# Side-chain replacements in a nanobody directed at a RING-type E3 ubiquitin transferase

The target was a RING-type E3 ubiquitin transferase from Dreissena polymorpha, possibly a single domain of the protein. Its site comprised a short loop, a strand histidine and a helical surface bearing aromatic and charged side chains.

Target sequence: MSASTSRQDLCPICKEEIEISKNNWVAIQWKGVKGINEASVKRKDNLVIEAGTKVHKKCRQHYTNDKSIKSYVEKQSCSSVQKRTTRQSS

Starting nanobody (VHH, 125 residues): QVQLVESGGGLVQTGGSLRLSCAASGRTIIDYRIGWFRQAPGKEREFVSSINVLLGSTFYANSVKGRFTISRDNAKNTVYLQMNSLKAEDTAVYYCAALDIYAAGRGIPEAYDYWGQGTQVTVSS

The predicted pose of the binder on its target:
């Protein structure tokens, strides 16, 4: 028996499940795509999304916020942590 | 650069409760996922719980699910771990750690960039 909704919508920004019942998410429209893509360029994290993608409202707001972008970029220079896991699935 | 200080560890009997605090300074915790990890002598550091401070979403290792609760107080820039129904196997040094809110690896100690010094939790029978 399938126990859960393991392949549900994931927010591509935070990579966490979107809880549909909480109504704390939005399907990104074309204007939002532009904003997120601009933020991704500044963050150099290669995030690519399309219109219709579900994201958490707070993640969209935070991800595109200049102060949060600056904080992220500063951490990259201090930490050098890459955005991949050290564990490979196969 | 964020600094993390754990507090609230101590000696407690089996079945008891303890509340750990992770006070952050230098940066607001809203930019981070805060995780709790623990390490018993001779063992690898293991994931206990994490919170995405922005969303408030929480994650738990199976061994603590239902007994531990992670929470945050953004005004105090602090994350808490409420530990109930404590068992001898919960004895360990508990560390809080910070990972960028959007980075992968929330359950992987090597992904976390900033660490507290740890607080000892000892559960006696």
């Amino acid at each position: 028996m399938s126990a859960s909704t393991s392949r549900q919508d994931l927010c591509p920004i935070c990579k966490e499940e979107i809880e549909i019942s909480k109504n704390n998410w939005v399907a990104i429209q074309w204007k939002g795509v532009k904003g997120i893509n601009e933020a991704s360029v500044k963050r150099k994290d290669n995030l690519v999304i399309e219109a219709g993608t579900k994201v958490h409202k707070k993640c969209r707001q935070h991800y595109t916020n200049d102060k949060s972008i600056k904080s992220y970029v500063e951490k990259q220079s201090c930490s050098s942590v890459q955005k991949r896991t050290t564990r490979q699935s196969s | 650069q964020v600094q993390l200080v754990e507090s609230g560890g101590g000696l407690v009997q089996t079945g008891g409760s303890l509340r750990l605090s992770c006070a952050a300074s230098g940066r607001t915790i809203i930019d981070y996922r805060i995780g709790w990890f623990r390490q018993a002598p001779g063992k690898e550091r293991e994931f206990v719980s994490s919170i995405n401070v922005l969303l408030g979403s929480t994650f738990y290792a199976n061994s603590v699910k239902g007994r531990f609760t992670i929470s945050r107080d953004n005004a105090k820039n602090t994350v808490y771990l409420q530990m109930n129904s404590l068992k001898a196997e919960d004895t360990a040094v508990y560390y809080c750690a910070a990972l960028d809110i959007y980075a992968a690896g929330r359950g992987i100690p090597e992904a976390y960039d900033y660490w507290g010094q740890g607080t000892q939790v000892t559960v006696s029978s």

Numbering was sequential along each chain rather than by an antibody scheme, and residues not marked as the target's belong to the nanobody. All structures and binding effects were computed and, however plausible, remain unmeasured predictions. Each mutant was built on the running best, initially the starting design, and compared with it.

## The CDRs and the target helices

L55S, in CDR2, produced a large predicted loss. Leucine had rested against target H56 and C59, whereas the mutant could not be placed reliably. Serine was probably too small and polar to cover this patch.

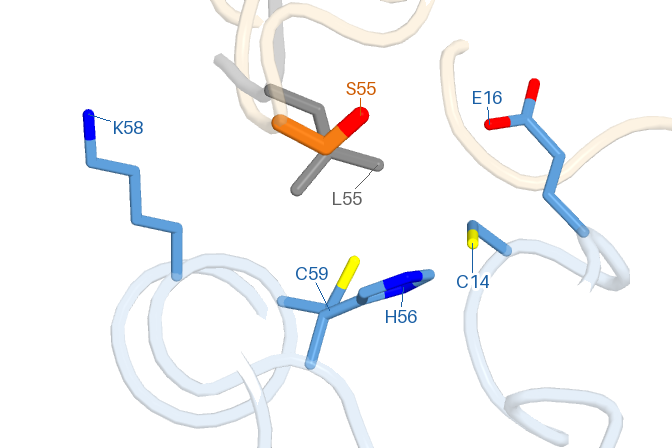
L55S near target H56 and C59, with the old side chain in gray, the new one in orange and target residues in blue. These views use one predicted model apiece and draw its polar contacts as dashes; the text counts only contacts that most of the models share.

D31Y in CDR1, combined with I101Y in CDR3, was strongly disfavored by the calculation. D31 had hydrogen-bonded to target H62 and S71 and, through a backbone bond, to K75, while I101 only grazed H62. No dependable complex emerged. Lost bonds or crowding by the rings could have been responsible, but the replacements were not separated.

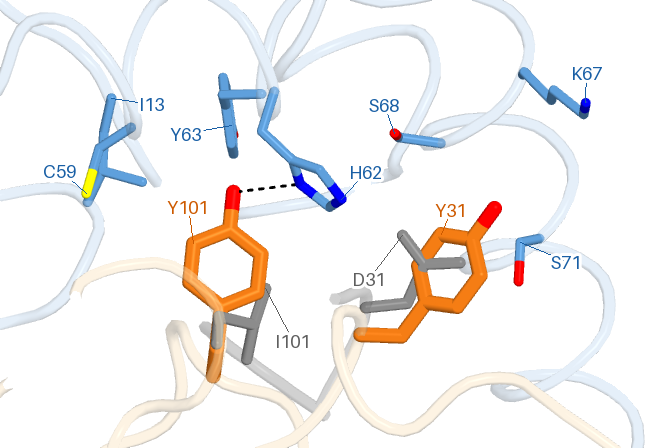
D31Y and I101Y beside target H62, Y63 and S71.

With D31G and the CDR3 replacement R106Y, predicted binding was reduced. Glycine only brushed target H62, and neither residue at position 106 engaged the target steadily. Y32, L54 and Y102 also lost contact with target K75, C59 and C14, respectively. Removal of the aspartate's hydrogen bonds was the likelier cause, although it was not isolated.

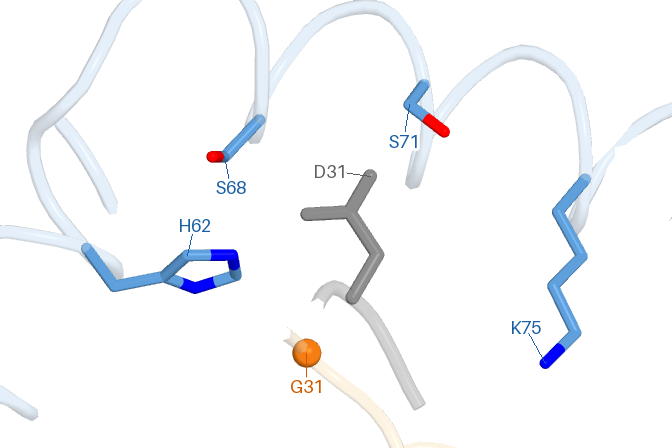
D31G near target H62, S71 and K75.

Pairing L54I in CDR2 with D100S in CDR3 greatly reduced predicted binding. L54 had lain against target K58, C59 and H62, and D100 had touched Y72 and formed a salt bridge with K75. The mutant's position was uncertain, and the altered branching at 54 could not be distinguished from the lost charge at 100.

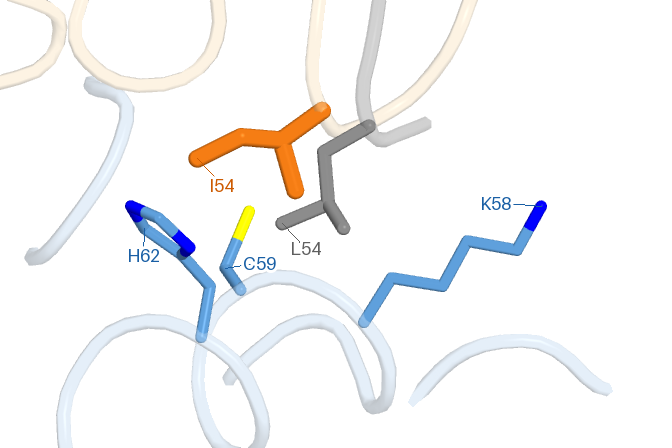
L54I against target K58, C59 and H62.

## The rim of the interface

F59S, in CDR2, left predicted binding essentially unchanged. The ring's contact with target E16 disappeared, as did the hydrogen bonds from R33 to the target C14 backbone and from the Y102 backbone to target K15. The contacts did not explain this tolerance, and F59 was retained.

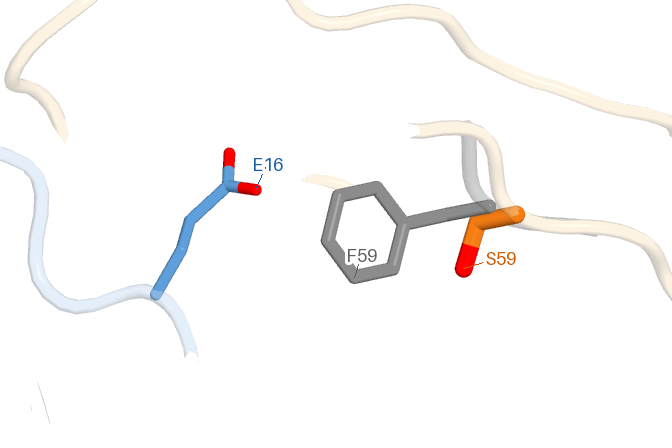
F59S beside target E16.

R27P, in CDR1, was likewise about neutral in the calculation and was not kept. Proline made no stable contact in place of the arginine's salt bridge with target E74. That ion pair may have contributed little, as is common where water competes for charges.

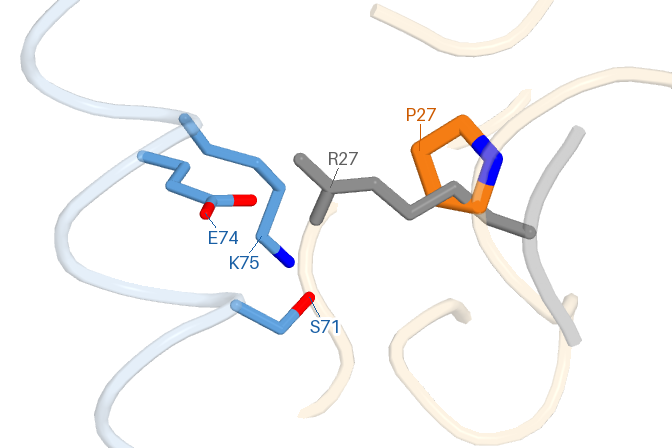
R27P near target S71, E74 and K75.

## The target loop and its neighbors

Y102S, in CDR3, gave a predicted loss. Tyrosine had nestled among target I13, C14, H62 and Y63, hydrogen-bonding to H62 and the Y63 backbone, while its own backbone bonded to K15. No clear binding geometry was obtained with serine, which perhaps offered too little nonpolar surface.

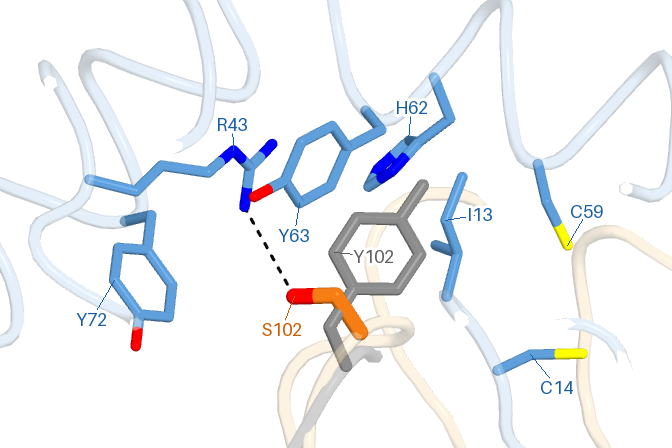
Y102S among target I13, C14, H62 and Y63.

The calculation strongly disfavored N52W in CDR2. Asparagine had sat against target E16 and hydrogen-bonded to it. The mutant had no well-defined placement, suggesting that an indole could not stand in for the compact amide.

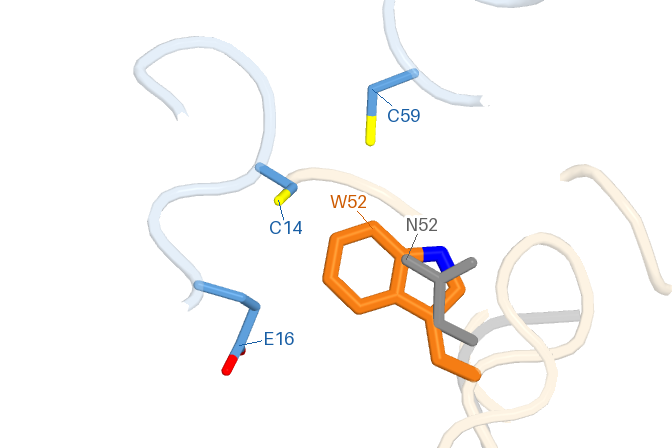
N52W near target C14, E16 and C59.

R33K, in CDR1, improved predicted binding and became the running best. Lysine preserved the hydrogen bond to the target C14 backbone and the salt bridge with E16, and additionally lay close along E16. In CDR3, A104 gained contact with target K15 and R106 paired with target E17, although S57 lost its hydrogen bond to target E16 and Y102 its contact with target C14. The smaller cationic group may have let the target loop settle closer.

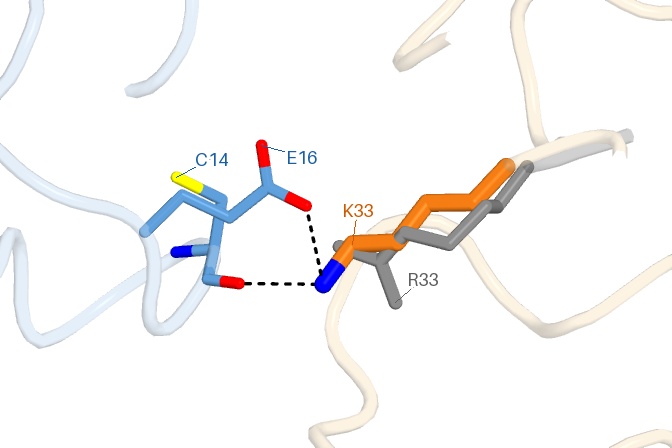
R33K facing target C14 and E16.

## Peripheral positions in CDR1 and CDR3

Predicted binding was about the same with A103V, which was not adopted. Alanine had skimmed target C14 and K15, whereas valine had no persistent partner, so its extra bulk apparently went unused. Framework R72 also came near the like-charged target K58.

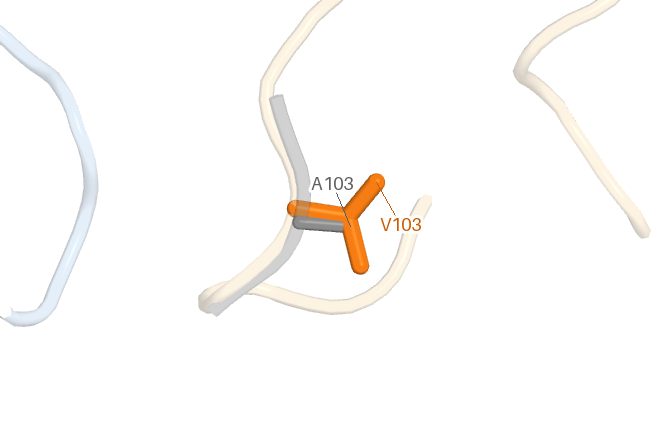
A103V, with no target residue close enough to be drawn.

I30H, in CDR1, was disfavored by the calculation. Both side chains made only marginal contact with target H62, so the interface offered no explanation. An effect on CDR1 conformation was possible.

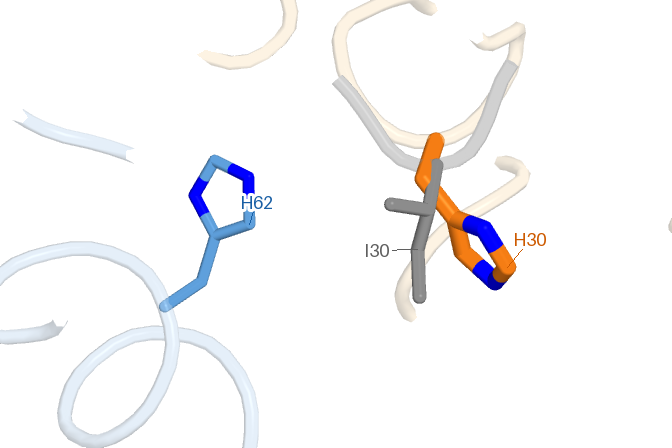
I30H near target H62.

D113A, in CDR3, brought no appreciable predicted change and was set aside. Neither residue contacted the target consistently, in keeping with a position outside the interface.

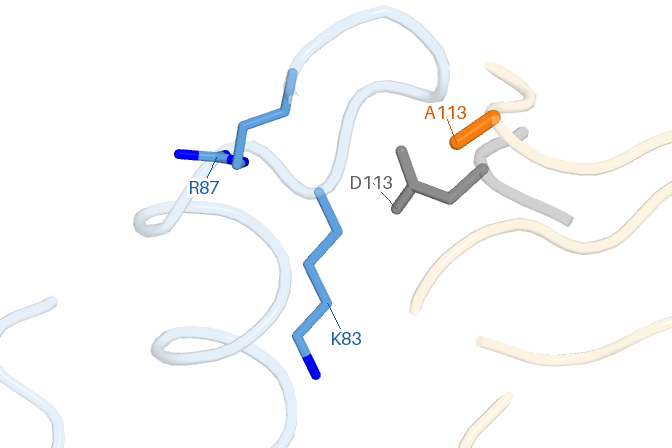
D113A with target K83 and R87.

## The surface around target H62 and Y63

L54S together with Y102K caused a large predicted loss. L54 had covered target K58, C59 and H62. In the running best, Y102 had retained its hydrogen bonds and touched target I13, R43, H62, Y63 and Y72. The mutant could not be positioned with confidence. Either the loss of leucine's nonpolar surface or a new positive charge near target R43 might have been responsible.

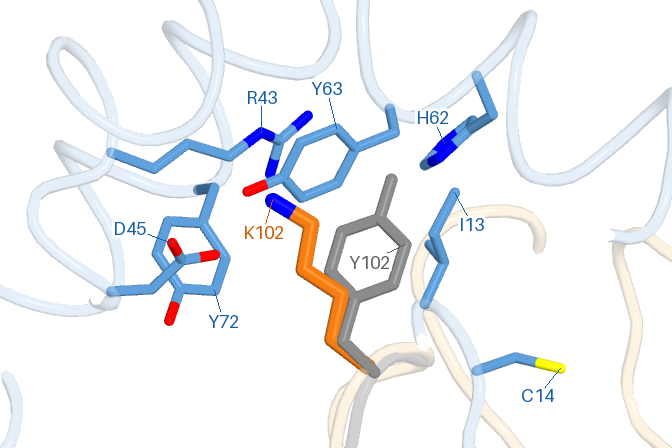
Y102K near target I13, R43 and Y63, with the mutant laid onto the earlier design's pose.

R27Y with Y102T yielded a predicted gain, and both were carried forward. R27 had by then been hydrogen-bonding to target S71 and touching K75, whereas Y27 made no lasting contact. T102 gave up the tyrosine's other interactions but still met target I13 and Y63 and kept the backbone bond to K15. Y32 also acquired a hydrogen bond to target K75.

The contacts did not readily explain the gain, and neither replacement could be credited alone. Position 102 nevertheless did not require a ring, and threonine's methyl group may have supplied nonpolar contact that serine lacked.

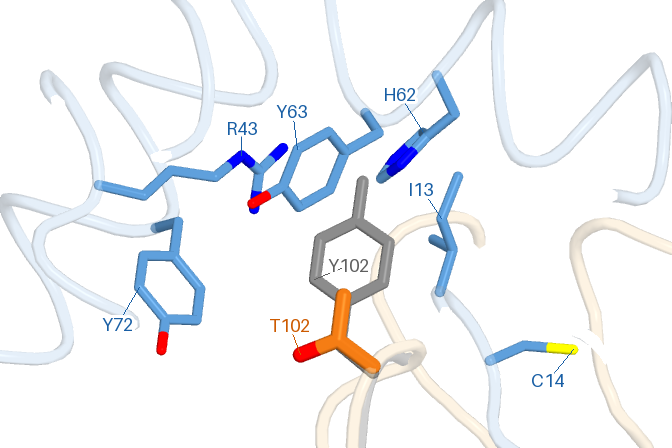
Y102T near target I13, H62 and Y63.

## CDR2 at target C59

N52Y sharply reduced predicted binding. Tyrosine pressed against target C14, E16 and C59 but lacked the asparagine's hydrogen bond to E16. Although I101 gained contact with target H62, D31 lost its bond to target S71, and L54 and F59 separated from target C59 and E16, respectively. Taken with N52W, this suggested that a large ring here disturbed neighboring interactions.

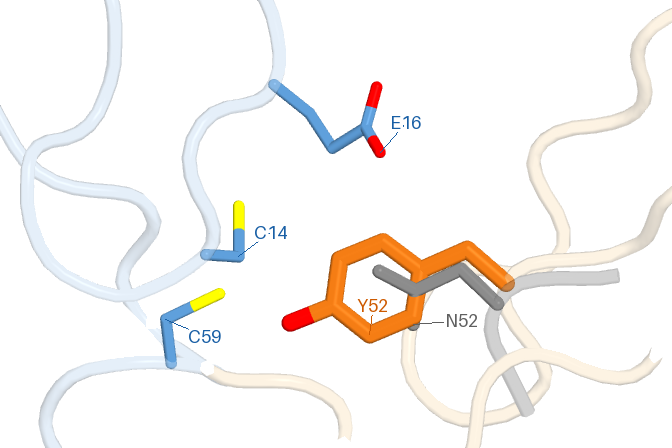
N52Y among target C14, E16 and C59.

A large predicted loss also followed L54Q. Glutamine still reached target K58 and H62, but not C59. This single replacement implied that leucine's nonpolar fit against the cysteine mattered, consistent with the double mutants that altered this position.

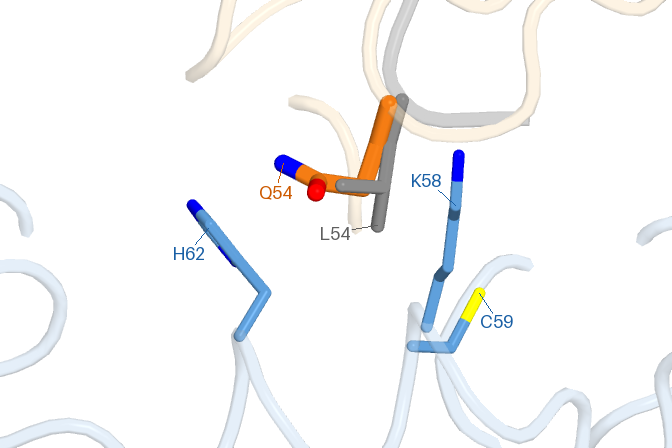
L54Q beside target K58, C59 and H62.

## CDR1 at target K75

Y32F was favored by the calculation and became the running best. Removing the hydroxyl eliminated the hydrogen bond to target K75, but the ring stayed against that lysine, and Y27 now rested on target S71 and K75. The lysine's hydrocarbon stem may have been better served by aromatic cover than its tip was by the hydroxyl.

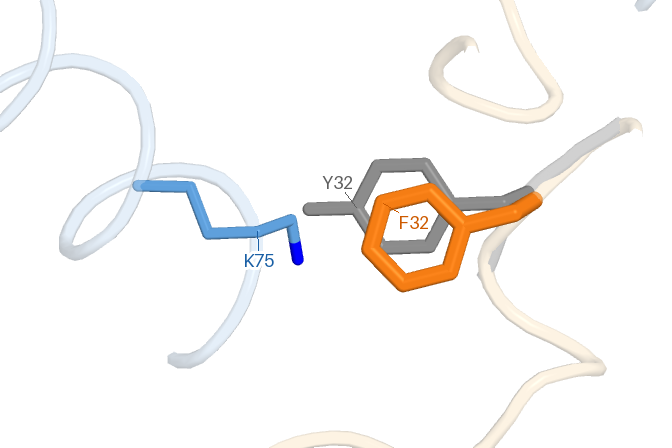
Y32F beside target K75.

## The assembled interface

The best design overall carried R27Y, Y32F, R33K and Y102T. Its predicted binding was greatly improved over the start, and its interface was modelled with confidence.

Final nanobody: QVQLVESGGGLVQTGGSLRLSCAASGYTIIDFKIGWFRQAPGKEREFVSSINVLLGSTFYANSVKGRFTISRDNAKNTVYLQMNSLKAEDTAVYYCAALDITAAGRGIPEAYDYWGQGTQVTVSS

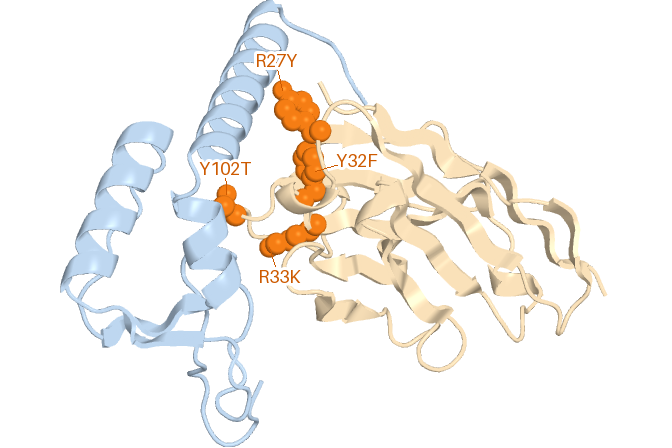
The final complex, with the target in pale blue, the nanobody in pale orange and side chains differing from the start as orange spheres.

At the target loop, the predictions favored a compact hydrogen-bonding side chain, N52, and a positive charge, K33, around target E16. R106 also paired with that glutamate in the final model. Leucines at 54 and 55 were favored for covering target C59 and the neighboring H56, K58 and H62.

Along the helices, the preferred arrangement had D31 hydrogen-bonded to target H62 and S71 and ion-paired with K75, with the rings of Y27 and F32 against that lysine. D100 touched target Y72. T102, introduced together with Y27, met target I13 and Y63 and bonded to K15 through its backbone.

The predictions argued against large aromatics at 52, polar replacements at 54 or 55, serine at 102 and histidine at 30. Replacing D31 was also disfavored, though it was tested only in combinations. Positions 27, 59, 103 and 113 appeared more permissive for the replacements examined.